# Fitting a minibinder to a FaeA-like protein

The FaeA-like protein from Pantoea offers a chemically mixed site, with methionines, leucines and isoleucines lying beside lysines and polar amides. A binder has to cover the oily side chains while leaving the charged and polar groups either a partner or a path to water.

The target sequence: MKNLAYKIQCEAKWNQLQETEKKPKMKDVMMCLIKRQAEGIMTRDVADECDMSIYAARNWLLKLENNGLLKKEPGRKSCKWFIL

The starting 94-residue minibinder: GPSKHWKELAFLARLMRIAPRLGRKVGDPEVVKQAREWALDLADANAYGKDITEKKAKKMIKEHVVLVKKELKELRKKAKKEGKPFDPAKALAQ

A model of the two together, with the target as the first chain:
């Protein structure tokens, strides 16, 4: 794929910048949502896949929801999150 | 802190609204997923490289969607000719 080289360059630049800042867990969380765009994902599964506590995962998911990037499925029985 | 990332989140939010619209024109969920992945990668790069405008990122996503559509069409045609099942995600990963 011709654009793969550009993606690799973007990832390398991102990784280089992260040596001076905290790891960007936001990208990892967003990727979890994108990969499961049809079925959604549970907070617990985000925590497991992103190697963080359930508390940390919930905080990230709430922050991203507040910024219009994802939404929690309505209903008291579901704790699924979906990409918007 | 949060103020440091606000402009980056706003930029990400704008790209994440645009990407699925560009991908949905093809009617293939895999193209929508690819558009979102590319939008995320571009927003990520912009946050730390600051050399990609929203207009340029939208153009790049649109061009990528066109390329993915074209590649999927060729891969689907090849699979049909060989009598093989077609899985867009697996075909694109090669």
């Amino acid at each position: 794929m011709k654009n793969l080289a550009y993606k690799i360059q973007c990832e390398a630049k991102w990784n280089q910048l992260q040596e001076t800042e905290k790891k960007p867990k936001m990208k990892d969380v967003m990727m979890c949502l994108i990969k499961r765009q049809a079925e959604g994902i549970m907070t617990r599964d985000v925590a497991d896949e992103c190697d963080m506590s359930i508390y940390a995962a919930r905080n990230w998911l709430l922050k991203l929801e507040n910024n219009g990037l994802l939404k929690k499925e309505p209903g008291r029985k579901s704790c699924k999150w979906f990409i918007l | 802190g949060p103020s440091k990332h606000w402009k980056e989140l706003a930029f990400l939010a704008r790209l994440m609204r645009i990407a699925p619209r560009l991908g949905r024109k093809v009617g293939d969920p895999e193209v929508v997923k690819q558009a979102r992945e590319w939008a995320l990668d571009l927003a990520d790069a912009n946050a730390y490289g600051k050399d990609i405008t929203e207009k340029k990122a939208k153009k790049m996503i649109k061009e990528h969607v066109v390329l993915v559509k074209k590649e999927l069409k060729e891969l689907r045609k090849k699979a049909k000719k060989e009598g093989k099942p077609f899985d867009p995600a697996k075909a694109l990963a090669q």

All structures and binding effects here were computed, and none was measured. Each design was made from the running best and compared with it.

## Helix 2 and the outlying helix 3

The first design carried p.Leu40Asp. Binder Leu40, in helix 2, nestled among target Lys27, Met30, Met31 and Ile34. The design ranked worse than the start. It could not be placed reliably on the target, but a short, charged side chain was probably a poor substitute for leucine against such an oily patch.

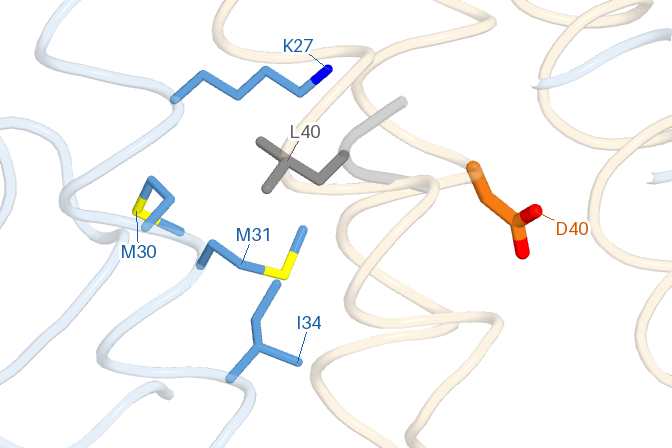
The p.Leu40Asp variant laid onto the earlier pose, with the old side chain in gray, the new one in orange, and target Lys27, Met30, Met31 and Ile34 in blue. Throughout, dashed lines are the polar contacts of just the one model drawn; only those that persist from model to model count as bonds in the text.

In binder helix 3, p.His64Glu replaced a histidine that had no lasting contact with the target. Predicted affinity was essentially unchanged, and the start remained the running best. The glutamate only grazed target Leu4, while binder Lys33 picked up a contact with target Gln37. Position 64 seemed too peripheral to matter much.

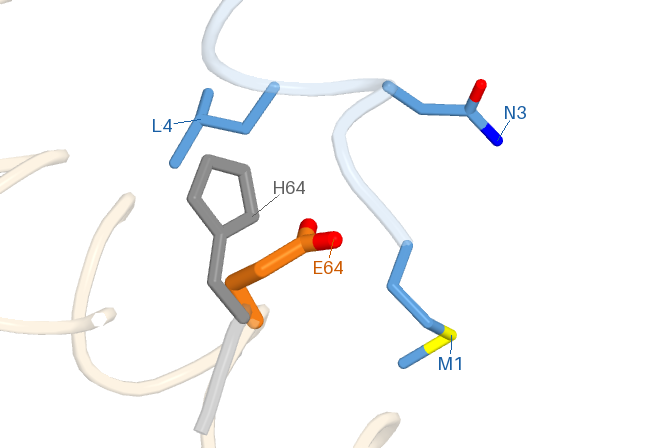
The p.His64Glu mutation with target Met1, Asn3 and Leu4.

The next design combined p.Arg36His and p.Gly49Tyr. Binder Arg36, in helix 2, lay against target Ile34 and Ile83 and hydrogen-bonded to target Gln37, while Gly49, in a binder loop, had no consistent partner. The pair was disfavored by the calculation. No dependable pose emerged. Losing the arginine's contacts was a plausible cause, though this design could not separate the two mutations.

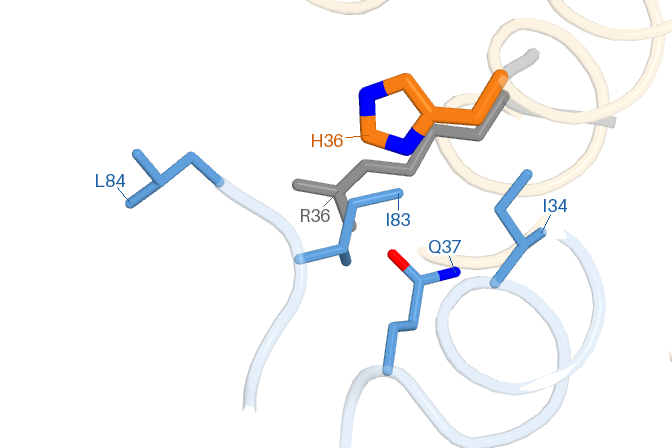
The p.Arg36His mutation with target Ile34, Gln37, Ile83 and Leu84.

Further along helix 2 came p.Asp44Glu with p.Tyr48Met. Binder Asp44 touched target Trp14 and formed a salt bridge with target Lys27, and binder Tyr48 rested on target Leu17. The design ranked about level with the start and was not kept. In a shifted pose, Glu44 retained both partners and Met48 met target Lys13 and Trp14. Either acidic side chain could apparently supply the salt bridge.

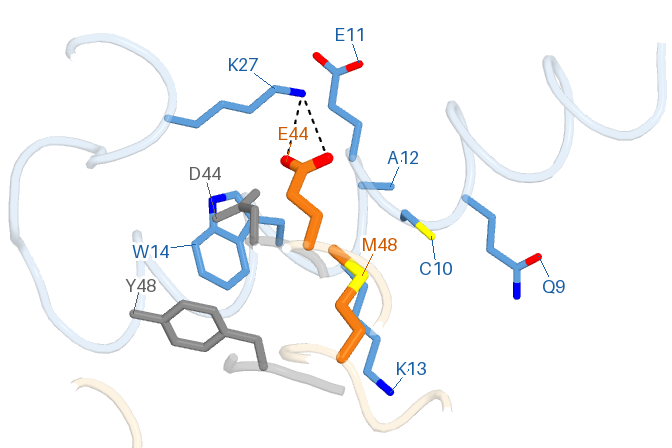
The p.Asp44Glu and p.Tyr48Met mutations with target residues including Lys13, Trp14 and Lys27.

## Around target Met30, Ile34 and Ile83

Binder Met16, in helix 1, sat against target Met30 and Leu69. Changing it through p.Met16Tyr was predicted to destabilize the complex. The variant's placement was uncertain, but a rigid ring with a hydroxyl may have fitted poorly where flexible methionine could mold itself to its neighbors.

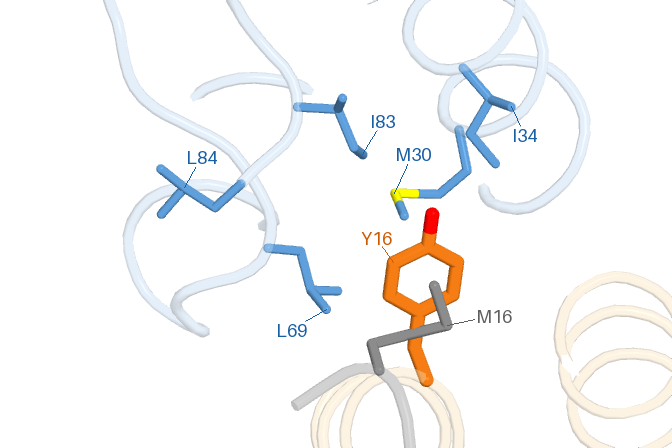
The p.Met16Tyr mutation with target Met30, Ile34, Leu69, Ile83 and Leu84.

With p.Arg36Tyr, the binder arginine spanning target Ile34, Ile83 and Gln37 was changed on its own. Predicted affinity fell, and the model gave no trustworthy contacts. Tyrosine can both pack and hydrogen-bond, so the likely problem was geometry, since a ring cannot follow the path of arginine's long chain.

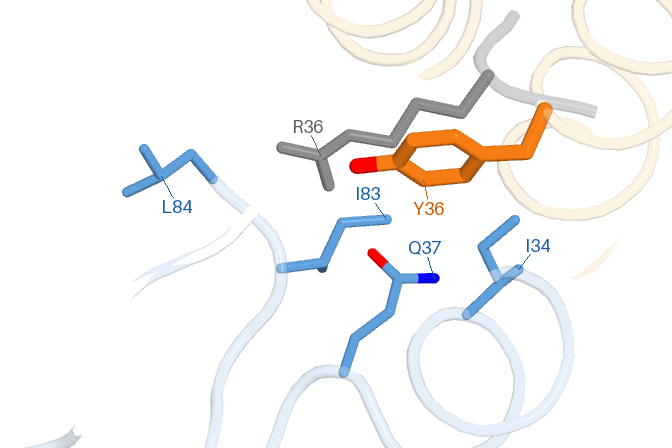
The p.Arg36Tyr mutation with target Ile34, Gln37, Ile83 and Leu84.

Another design, p.Arg36Leu, offered the same target isoleucines and glutamine a purely hydrophobic side chain. It ranked worse, again without a reliable pose, and the start stayed in place. The results with histidine, tyrosine and leucine were all consistent with a position that needed arginine's mix of reach, flexibility and a polar tip.

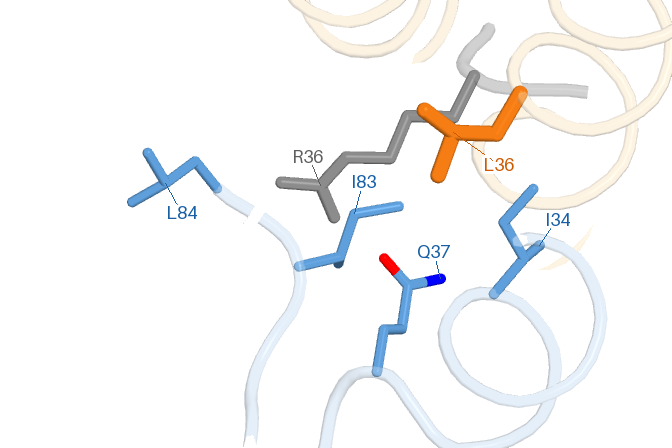
The p.Arg36Leu mutation with target Ile34, Gln37, Ile83 and Leu84.

## Helix 1 and the polar rim

Near the beginning of binder helix 1, p.Trp6Gln replaced a tryptophan that only brushed target Asn67. The predicted effect was positive, and this design became the running best. Gln6 touched Asn67 just as lightly, but binder His5 gained a hydrogen bond to target Lys63, and binder Lys33 reached target Gln37. Removing a bulky, little-used ring may have let other residues settle against the target.

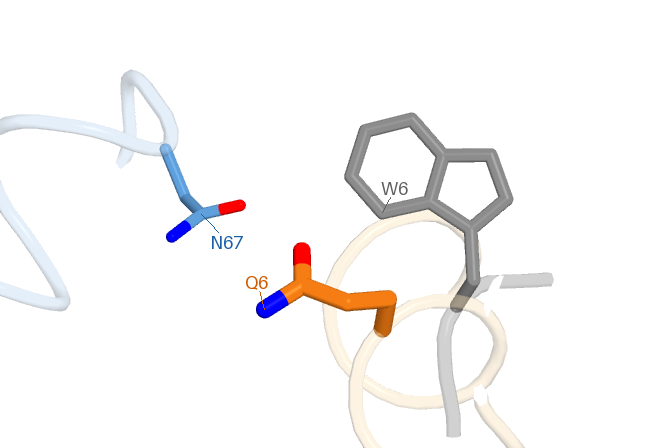
The p.Trp6Gln mutation with target Asn67.

Two turns along, binder Ala13 pressed its methyl group against target Leu69. With p.Ala13Met, predicted affinity fell sharply. The binder could no longer be positioned with confidence. Most likely the helix passed too close to the target here to leave room for a long side chain.

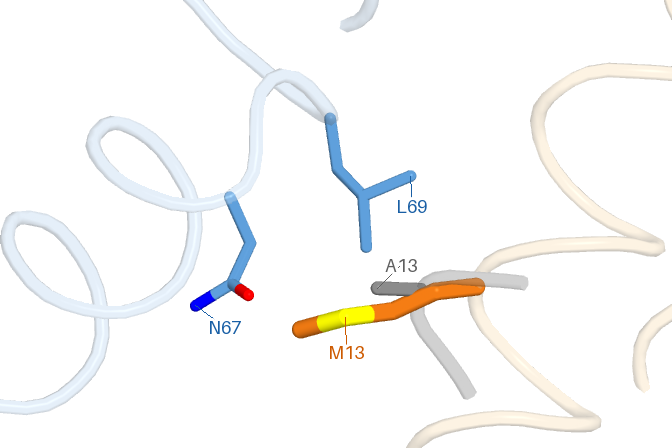
The p.Ala13Met mutation with target Asn67 and Leu69.

In helix 2, p.Lys33Arg altered a binder lysine that leaned on target Gln37. The predicted effect was neutral, so lysine stayed. Arginine kept that contact and added target Ile34, a reminder that an extra contact need not improve a ranking.

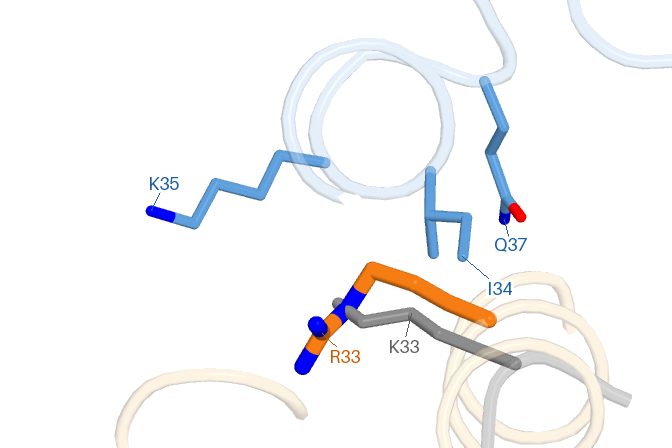
The p.Lys33Arg mutation with target Ile34, Lys35 and Gln37.

Back in helix 1, p.His5Glu replaced the binder histidine that hydrogen-bonded to target Lys63. The mutation was predicted to stabilize the complex and joined Gln6 in the running best. Glu5 lay along Lys63 and formed a salt bridge with it. A negative carboxylate probably complemented the lysine better than a mostly neutral histidine had.

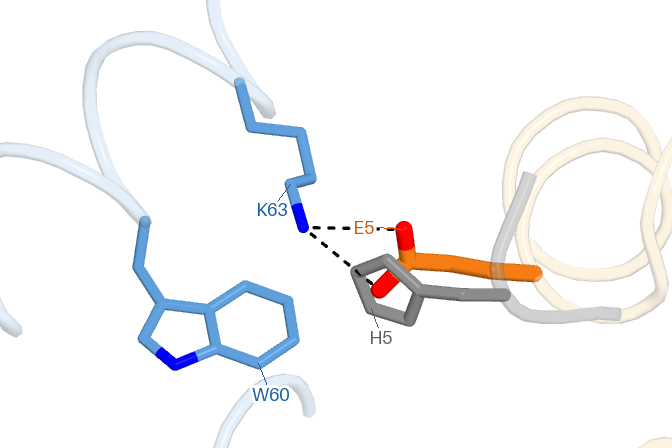
The p.His5Glu mutation with target Trp60 and Lys63.

## The flanks of the interface

The mutation p.Trp38Phe shrank an aromatic residue in binder helix 2 that contacted Tyr6 and Lys7, near the target's N-terminus. The design ranked better and became the running best. Phe38 had no persistent target partner, and two other contacts disappeared: binder Met16 with target Ile83, and binder Leu67 with target Asn3. The contacts did not explain the gain.

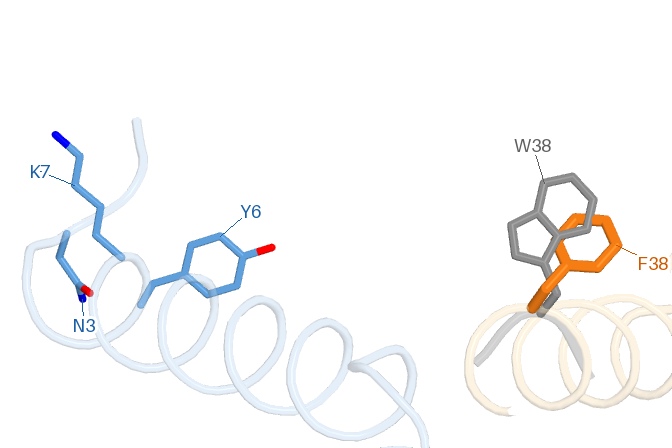
The p.Trp38Phe mutation with target Asn3, Tyr6 and Lys7.

Next, p.Pro20Lys was paired with p.Tyr48Asn. Binder Pro20, in helix 1, made no regular target contact, and binder Tyr48 by now only skimmed target Pro24. The calculation favored the pair, and both were carried forward. The pose shifted, with Lys20 lying against target Leu84 and Asn48 lacking a stable partner. Removing a proline may have steadied the helix as well as adding a contact, but neither mutation was tested alone, so the credit could not be assigned.

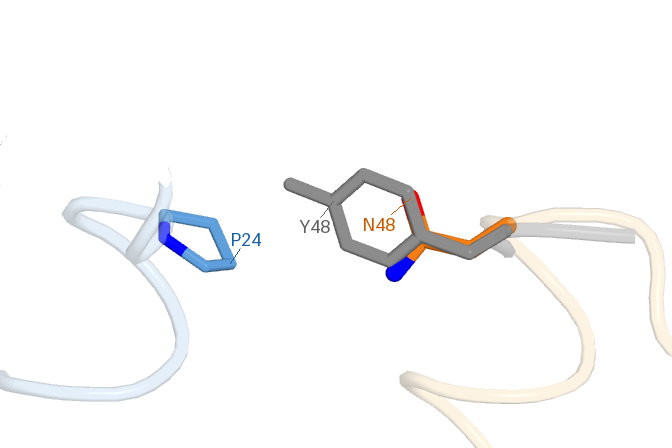
The p.Tyr48Asn mutation with target Pro24.

## Along the target helix from Met26 to Gln37

One design joined p.Leu12Tyr in helix 1 with p.Val32Ser in helix 2. Binder Leu12 fitted against target Met26 and Leu69, while binder Val32 made glancing contact with target Gln37. It ranked far worse than the running best. Tyr12 kept the same neighbors, Ser32 lost touch with the target, and binder Glu37 gained a contact with target Ile34, none of which clearly explained the drop. Tyrosine may have crowded an oily patch, or serine may have weakened the binder's own packing.

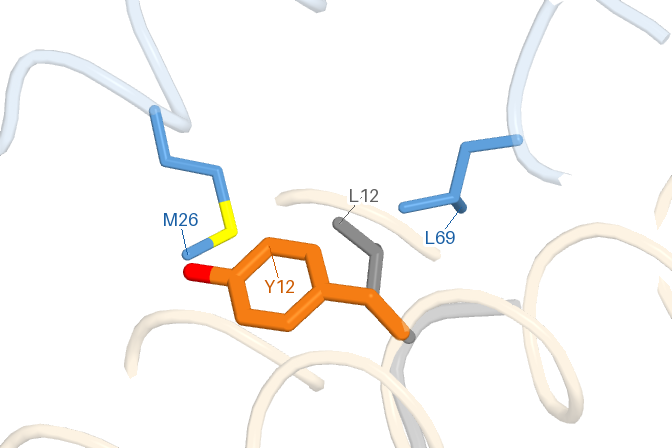
The p.Leu12Tyr mutation with target Met26 and Leu69, the old binder laid onto the new pose.

The p.Lys33Arg mutation returned in the updated binder, where Lys33 lay beside target Lys35. Predicted affinity held about steady, and the running best was unchanged. Arginine again reached target Ile34 and Gln37, suggesting that either long, basic residue served here.

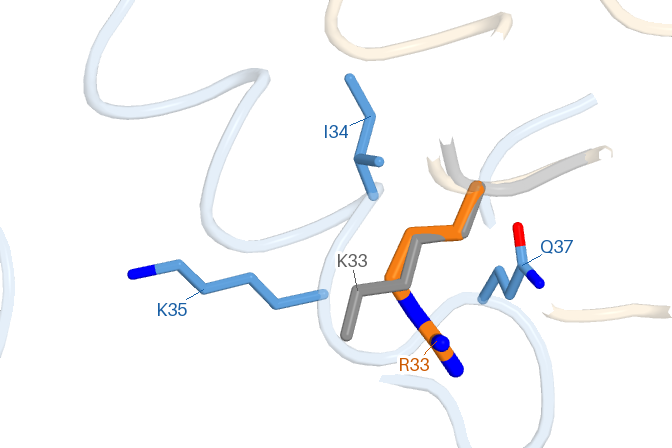
The p.Lys33Arg mutation with target Ile34, Lys35 and Gln37.

With p.Leu40Arg, a positive charge replaced the binder leucine among target Lys27, Met30, Met31 and Ile34. The design was strongly disfavored by the calculation. Arg40 kept those neighbors and hydrogen-bonded to the backbone of Lys27, but its charge sat close to those of target Lys23 and Lys27. Elsewhere, binder Leu12 gained target Met30 and binder Lys20 lost target Leu84. Repulsion probably contributed, yet aspartate had also ranked worse, so the broader inference was that this patch preferred a hydrophobic residue to either charge.

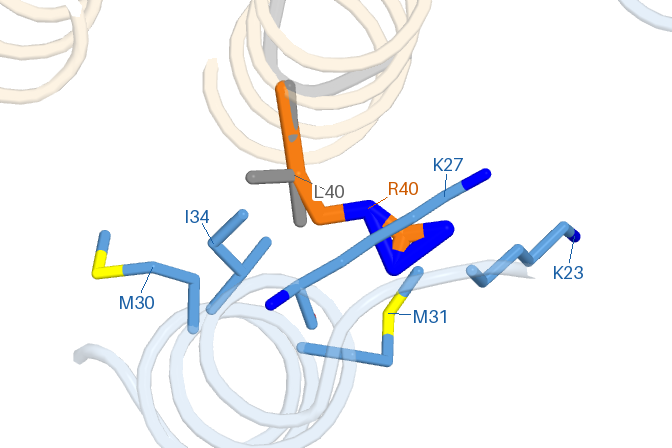
The p.Leu40Arg mutation with target Lys23, Lys27, Met30, Met31 and Ile34, the old binder laid onto the new pose.

## The whole interface

The best design carried p.His5Glu, p.Trp6Gln, p.Pro20Lys, p.Trp38Phe and p.Tyr48Asn. It ranked far better than the start, and its interface was predicted with confidence.

Its sequence: GPSKEQKELAFLARLMRIAKRLGRKVGDPEVVKQAREFALDLADANANGKDITEKKAKKMIKEHVVLVKKELKELRKKAKKEGKPFDPAKALAQ

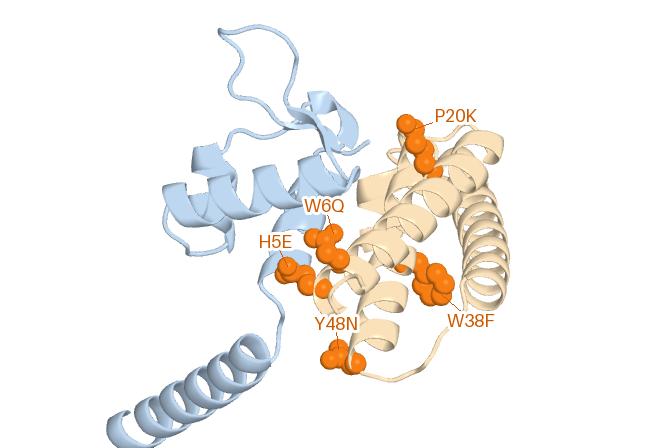
The whole final complex, with the target in pale blue, the binder in pale orange, and side chains that differ from the start as orange spheres.

The predictions favored a snug hydrophobic center, with binder Leu12, Ala13, Met16 and Leu40 covering target Met26, Met30, Met31, Ile34 and Leu69. They preferred a small residue at binder position 13, flexible methionine at 16 and uncharged leucine at 40. At 36 they preferred arginine, which in the best design lay across target Ile34 and Ile83 while hydrogen-bonding to target Gln37 and the backbone of target Leu84.

Around that center, the favored binder met lysines with acids: its Glu5 paired with target Lys63, and its Asp41 and Asp44 with target Lys27. Smaller residues were preferred to tryptophan at binder positions 6 and 38, and Lys20 and Asn48 were favored as a pair. The calculations argued against added bulk at 13, tyrosine at 16, Tyr12 combined with Ser32, replacing Arg36, and a charge of either sign at 40.